# Editing a minibinder against a tetracyclin repressor-like domain

The starting design is a 73-residue minibinder that lays two helices against a tetracyclin repressor-like C-terminal domain-containing protein from Nannocystis pusilla.

Target: MSASLRQSLRELWGNLVAGAGKLRGVEAVSFVVRRYLSRSHRDNPGEGCPLPAVVADVAQAGEPVREGLAHELGDYADALAECIADRSAPSRQRALALLSLMYGGLSLARALKGTPVSDEILKSCRDFARQAFRND

Starting binder: RRRRTVAEQEEEVERFAERVARRYARQYAAYEADAGDDPGDAERSIERRVRRVKDMVRKFLQHLFRLGLRHRQ

Predicted starting complex, target first:
Amino acid sequence: MSASLRQSLRELWGNLVAGAGKLRGVEAVSFVVRRYLSRSHRDNPGEGCPLPAVVADVAQAGEPVREGLAHELGDYADALAECIADRSAPSRQRALALLSLMYGGLSLARALKGTPVSDEILKSCRDFARQAFRND
Amino acid sequence: RRRRTVAEQEEEVERFAERVARRYARQYAAYEADAGDDPGDAERSIERRVRRVKDMVRKFLQHLFRLGLRHRQ
């Protein structure tokens, strides 16, 4: 049970990055946001990323929980930075921005499920991410 | 004043996590209009999804607690 639980959380982000394979740059970003900011991920919160469910409450959860989240997000950012990096400038800064965009987009889309703007948010965030990393 | 033990802190996090999990699951259940065709089958499906969401939230908050304790060293 406990190992399975920890595996599930780590597997979400590991599978997202591993699924990108050898893709880098904007191709990796497109792969990642297509899966993270998907209707399926919005509609199945029990099987997906837990961040939308907990982040707002973490501020009131005490220092160990807050520090744990900070480390977890740091690890996510490092994994994304490796995935989206090619040889360009500060991949971690861009990864943190991408992580924040993905989190915000999913959180809002889930909160607004059943309204037309929910789908608009998913698409807008995907498009913005691809545009931000599109550079030749 | 006596400091809480790690076990006491963990129990506090468990109660907090259950509170958060319940609130989030209620929000999810409220948007279940897409759940189903059969009333009885839809209700069971909703209950399973609600339980899954609660479990996910509880587990993640407990994970963050343990991770934070590890990194305080």

The binder's first helix runs past target Ala53 and Asp57, while its second stretches from target Pro45 to His71. All structures and outcomes here are model predictions, so experiments could tell a different story.

Each mutant is built on and compared with the reference, the best design so far. Edited residues belong to the binder, and the partners they touch belong to the target.

## R23A + R52H + M56I + L64N

Arg23 and Arg52 form salt bridges with Asp57 and Glu47, Met56 touches Gly46 and Pro50, and Leu64 covers Val65, Gly68 and Leu69. What happens when all four change?

The mutant is far inferior by the score and has no reliable placement. Losing two charge pairs and making a hydrophobic contact polar could each contribute.

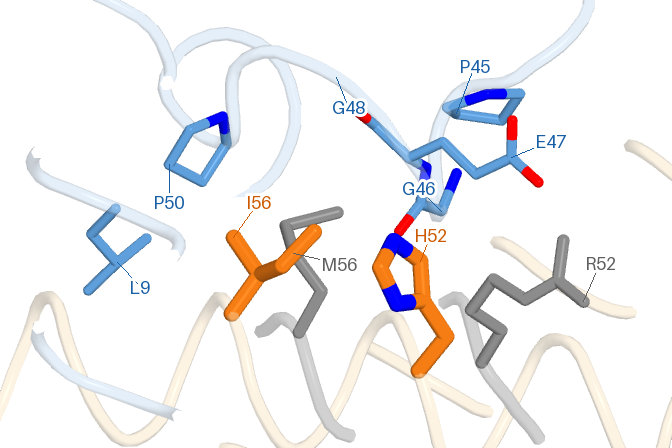
M56I and R52H, overlaid on the earlier pose near target Gly46, Glu47 and Pro50, with old side chains gray, new ones orange and target residues blue. Each close-up shows one of several predicted models, with close polar atoms joined by dashes; a bond that most other predictions lack is treated as absent in the text.

## F16N

Phe16, on the first helix, lies against Asp57, Gln60 and Ala61. How does asparagine fare there?

It scores as far inferior, and the model cannot dock it confidently. A small amide probably cannot replace the ring's broad surface.

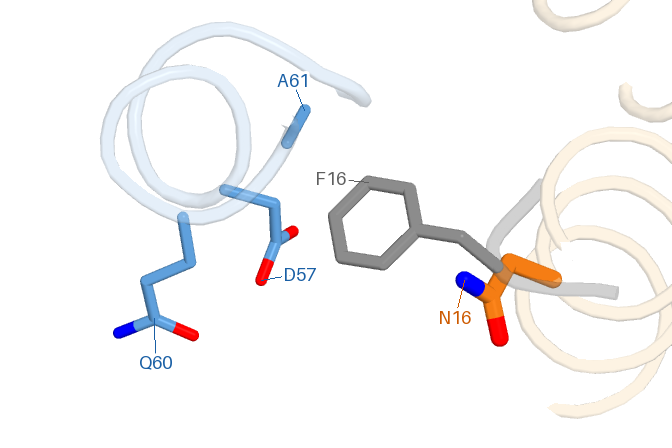
F16N, overlaid on the earlier pose near target Asp57, Gln60 and Ala61.

## Y24K

Tyr24 touches Ala53 and hydrogen-bonds to Arg110. What does lysine do here?

This mutant is superior by the score and becomes the reference. Lys24 keeps only the Ala53 contact, which does not explain the gain, though a positive charge may suit nearby target Asp57.

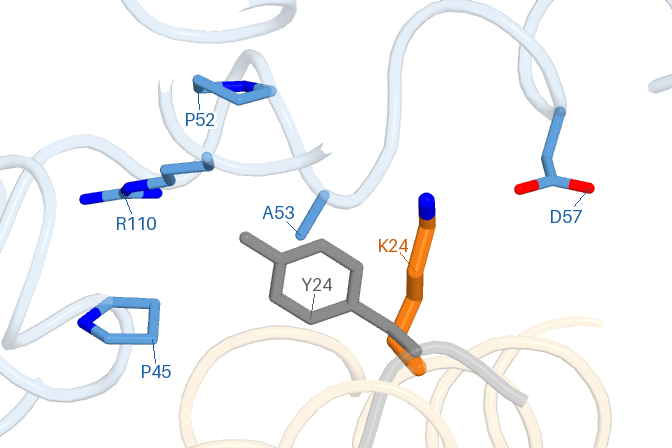
Y24K with target Ala53, Asp57 and Arg110.

## E32Q + L61I + F65E + L69M

Glu32 pairs with Lys113. On the second helix, Leu61 meets Val54, Phe65 covers Pro64 and Val65, and Leu69 touches Pro64. How does this combination compare?

The score marks it far inferior, with no dependable pose. Glutamate on a nonpolar patch is one suspect among four edits.

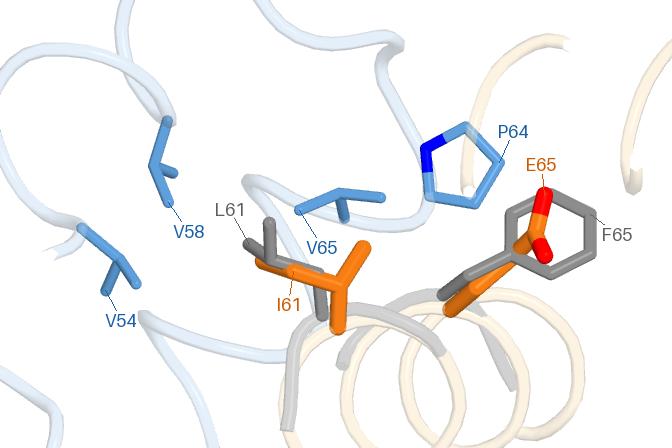
L61I and F65E with target Val54, Val58, Pro64 and Val65.

## R58V

Arg58, on the second helix, has no lasting partner. Does valine make a difference?

The score is about level, so the reference stays. Val58 also makes no stable contact, which probably explains the tolerance, although binder Tyr31 now touches target Ala111.

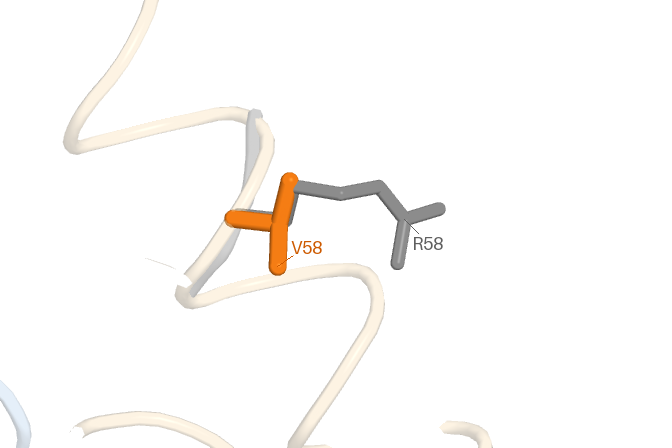
R58V, with no target residue close enough to draw.

## Y28F + R52E + M56L + F65G

Tyr28 rests on Pro45, Arg52 pairs with Glu47, Met56 spans Pro45, Gly46 and Pro50, and Phe65 covers Pro64 and Val65. What follows from replacing them?

The result is far inferior. Phe28 and Gly65 only graze their partners, Glu52 loses contact, and Leu56 moves to Gln7. Binder Lys24 gains bonds to target Ala53 and Asp57, but thinner packing and a reversed charge near Glu47 probably outweigh them.

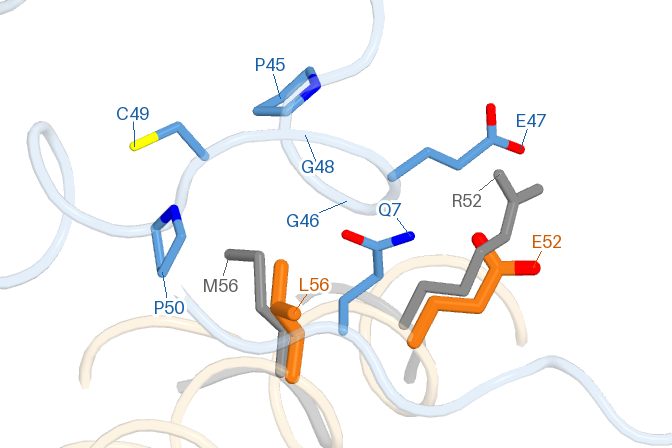
M56L and R52E with target Gln7, Gly46, Glu47 and Pro50.

## K24Y + G36A + K59S + L61F

Lys24 touches Ala53, Lys59 touches Leu5 and Leu61 touches Val54, while Gly36 sits in a loop without a regular partner. Where does this set land?

By the score it is far inferior, and its placement is uncertain. It undoes the favorable Y24K and adds bulk at position 61, but the effects cannot be separated.

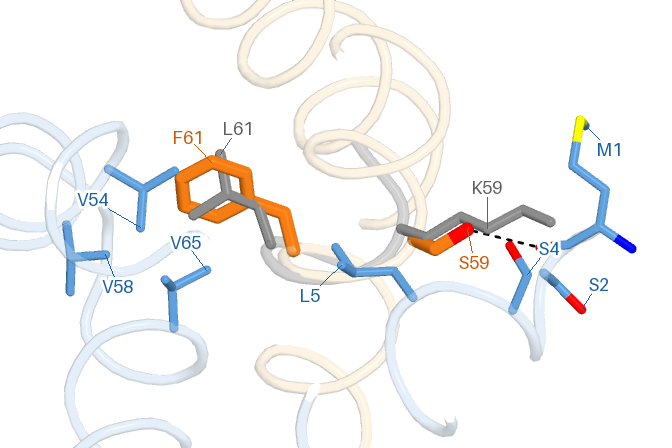
L61F and K59S with target Leu5, Val54, Val58 and Val65.

## M56F + F60H + F65V + R72K

Phe60 nestles among Leu9, Pro50, Leu51, Val54 and Glu72. Met56 lies on Pro45, Gly46 and Pro50, Phe65 on Pro64 and Val65, and Arg72 on Pro64. How do these four swaps fare?

They leave the mutant far inferior, without a convincing pose. Polar histidine may suit the largely hydrophobic pocket poorly, though the other edits could share the blame.

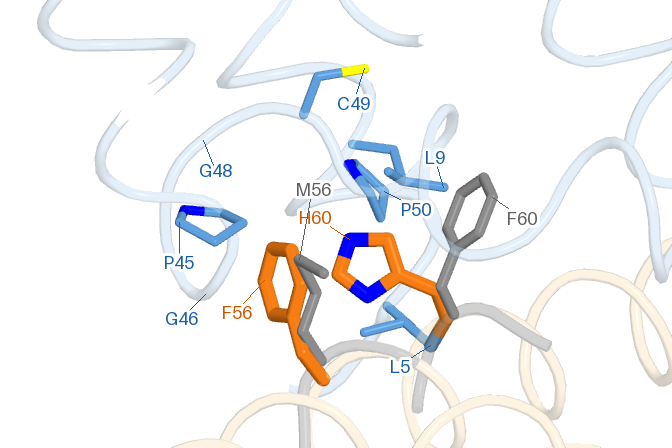
F60H and M56F with target Leu9, Pro45, Gly46 and Pro50.

## E32L + V53L + Q62I + L67M

Glu32 pairs with Lys113, Val53 grazes Gly46, Gln62 has no stable partner, and Leu67 touches Gly68, His71 and Glu72. What do four nonpolar replacements bring?

They give a superior score and a new reference. Leu53 reaches Pro45 and Gly46, Met67 keeps Gly68 and His71, and Leu32 and Ile62 make no lasting contact. Binder Lys24 now bonds to target Asp57 and the Ala53 backbone, and binder Tyr31 to target Lys113. These gains may outweigh the lost Glu32 salt bridge and some lost packing.

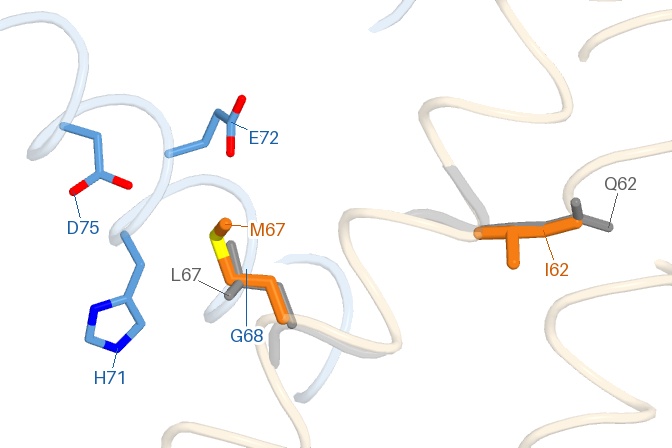
L67M and Q62I with target Gly68, His71, Glu72 and Asp75.

## L64V

Leu64 contacts Val65, Gly68, Leu69 and Glu72. What changes with a shorter side chain?

Valine is inferior by the score. It retains only Gly68 and Leu69, suggesting that leucine's reach matters, even though binder Phe60 picks up target Leu69.

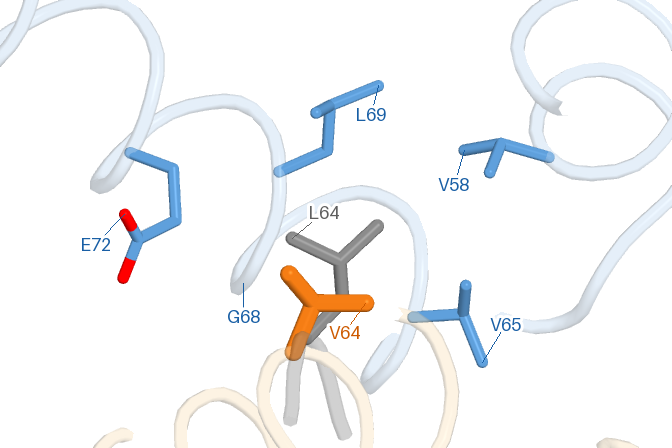
L64V with target Val65, Gly68, Leu69 and Glu72.

## L53A + V57A + L64T + R70I

Leu53 covers Pro45 and Gly46, Val57 meets Val54, Leu64 sits by Val65 and Leu69, and Arg70 lies near the like-charged Arg6. What is the net effect?

The mutant proves far inferior, with no trustworthy pose. Shrinking three hydrophobic side chains probably costs more than removing a repulsion returns.

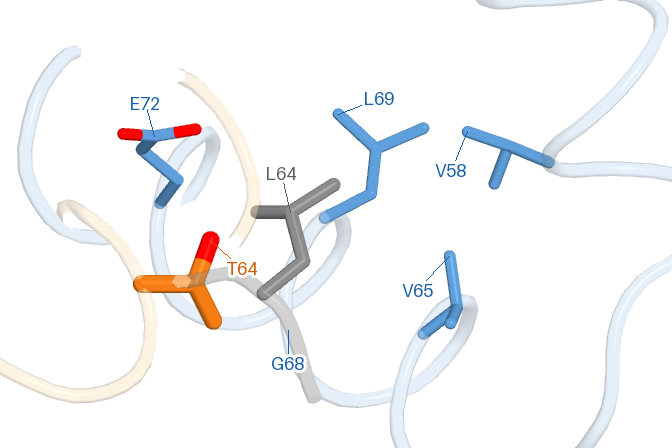
L64T with target Val65, Gly68, Leu69 and Glu72.

## L61F

Leu61 touches Val54. How does phenylalanine alone perform?

Its score is far inferior. The pose shifts, Phe61 meets Val65, and binder Leu53, Phe65 and Leu69 each lose a contact. The ring appears too bulky for the original fit.

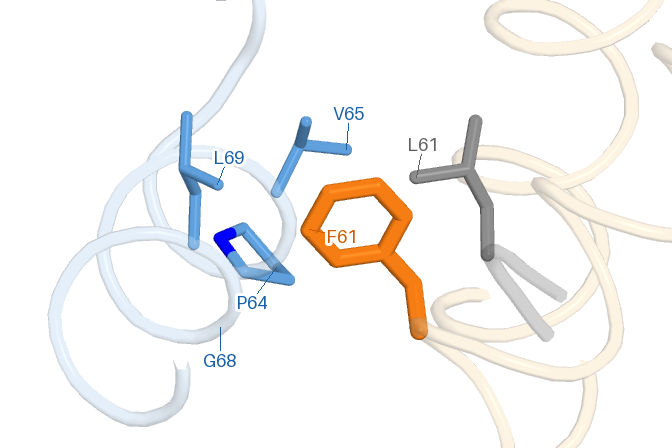
L61F, with the old binder overlaid on the new pose near target Pro64, Val65, Gly68 and Leu69.

## R72K

Arg72, near the binder's end, rests on Pro64. Does the kind of positive side chain matter?

The score hardly moves, and the reference is kept. Lys72 merely brushes Glu67, so the Pro64 contact seems dispensable.

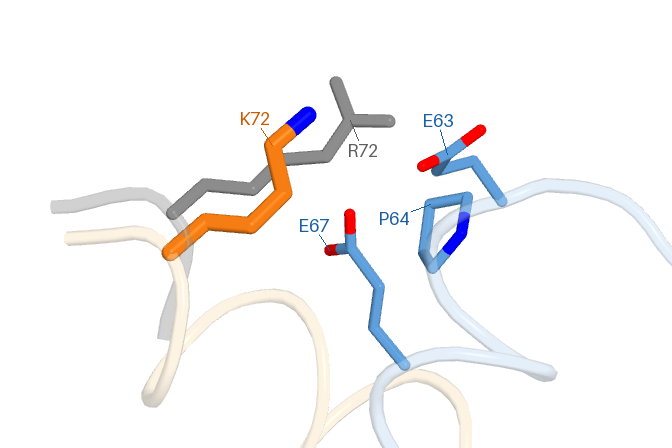
R72K with target Glu63, Pro64 and Glu67.

## L53E

Leu53 lies over Pro45 and Gly46. What does glutamate do there?

The mutant comes out inferior. Glu53 keeps Pro45 but loses Gly46, and its charge likely suits this nonpolar spot less well.

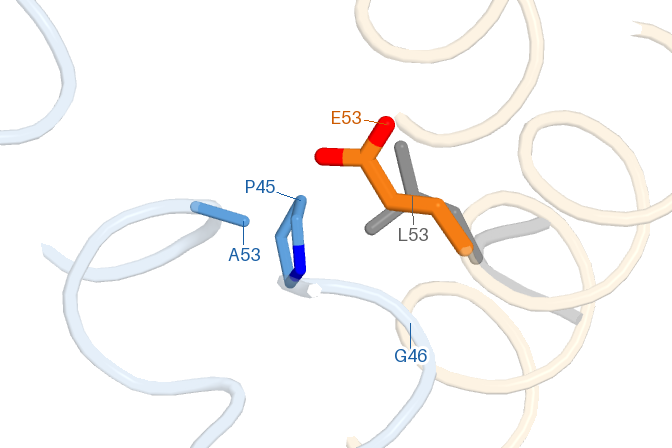
L53E with target Pro45, Gly46 and Ala53.

## K59R + F60W + F65V + R70M

Lys59 touches Leu5, Phe60 fills the pocket by Leu9 and Leu51, Phe65 covers Pro64 and Val65, and Arg70 is near Arg6. How does this mix score?

It is far inferior. Arg59 pairs with Glu11 and Met70 has no regular partner. Trp60 trades Leu9 for Leu12 and Leu69, while binder Val65 loses target Pro64 and binder Leu64 loses target Val65. Disturbed central packing may be responsible.

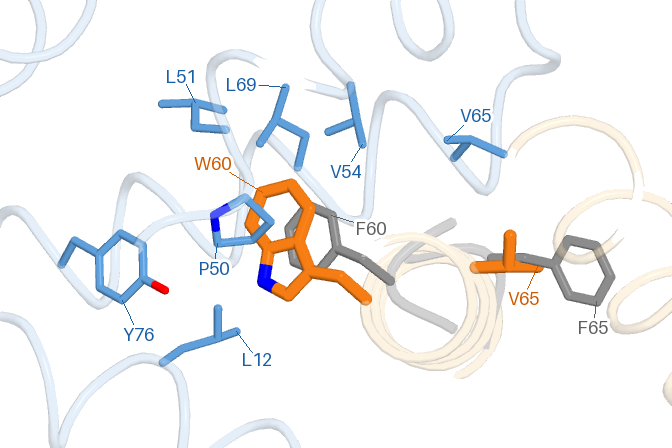
F60W and F65V with target Leu12, Leu51, Val54, Val65 and Leu69.

## Q9E + D55N + K59S + M67K

Gln9 grazes Pro64, Asp55 has no stable partner, Lys59 touches Leu5, and Met67 lies on Gly68 and His71. What comes of these edits?

The score rates the mutant superior, making it the reference. Lys67 keeps both contacts and adds salt bridges to Glu72 and Asp75, a plausible cause, though untested alone. Glu9 still grazes Pro64, Asn55 stays free, and Ser59 brushes Met1 and Leu5. Binder Tyr31 loses its hydrogen bond, and binder Leu69 leaves target Pro64.

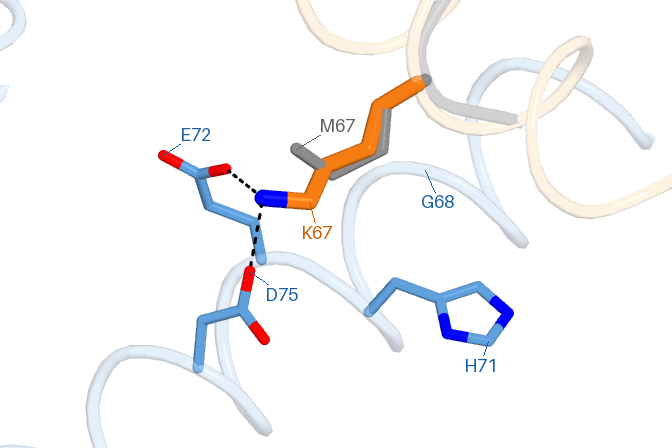
M67K with target Gly68, His71, Glu72 and Asp75.

## What this target wants

The last mutant is the best overall, far superior to the start by the score, with a confidently predicted interface. It carries Q9E + Y24K + E32L + V53L + D55N + K59S + Q62I + L67K.

Final binder: RRRRTVAEEEEEVERFAERVARRKARQYAAYLADAGDDPGDAERSIERRVRRLKNMVRSFLIHLFRKGLRHRQ

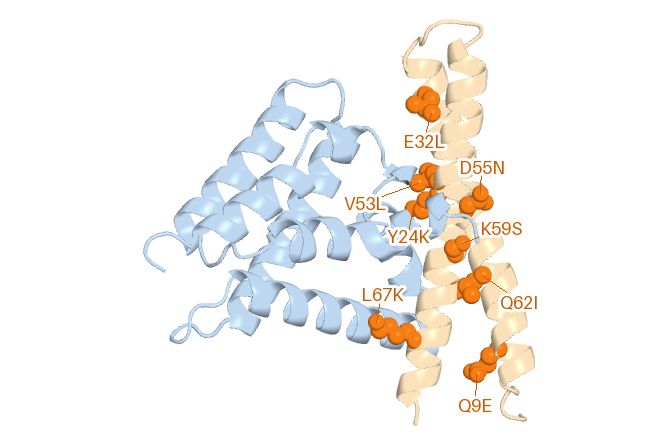
The final complex, with the target pale blue, the binder pale orange and side chains that differ from the start as orange spheres.

The predictions favor a hydrophobic center. Binder Phe60 fills the pocket of target Leu9, Pro50, Leu51 and Val54, while binder Leu53 and Met56 cover the target's Pro45 to Pro50 stretch, and binder Leu64 and Phe65 cover its Pro64 to Leu69 stretch. Single edits support an aromatic ring at binder position 16 and leucine at 53, 61 and 64.

Around that center, the predictions favor positive side chains facing target acids: Arg23 and Lys24 at Asp57, Arg52 at Glu47, and Lys67 at Glu72 and Asp75. Of these, only Lys24 is tested alone.

They disfavor a small polar residue at binder position 16, a negative charge at 53, an aromatic ring at 61 and a shorter side chain at 64. Binder positions 58 and 72 tolerate the swaps tried.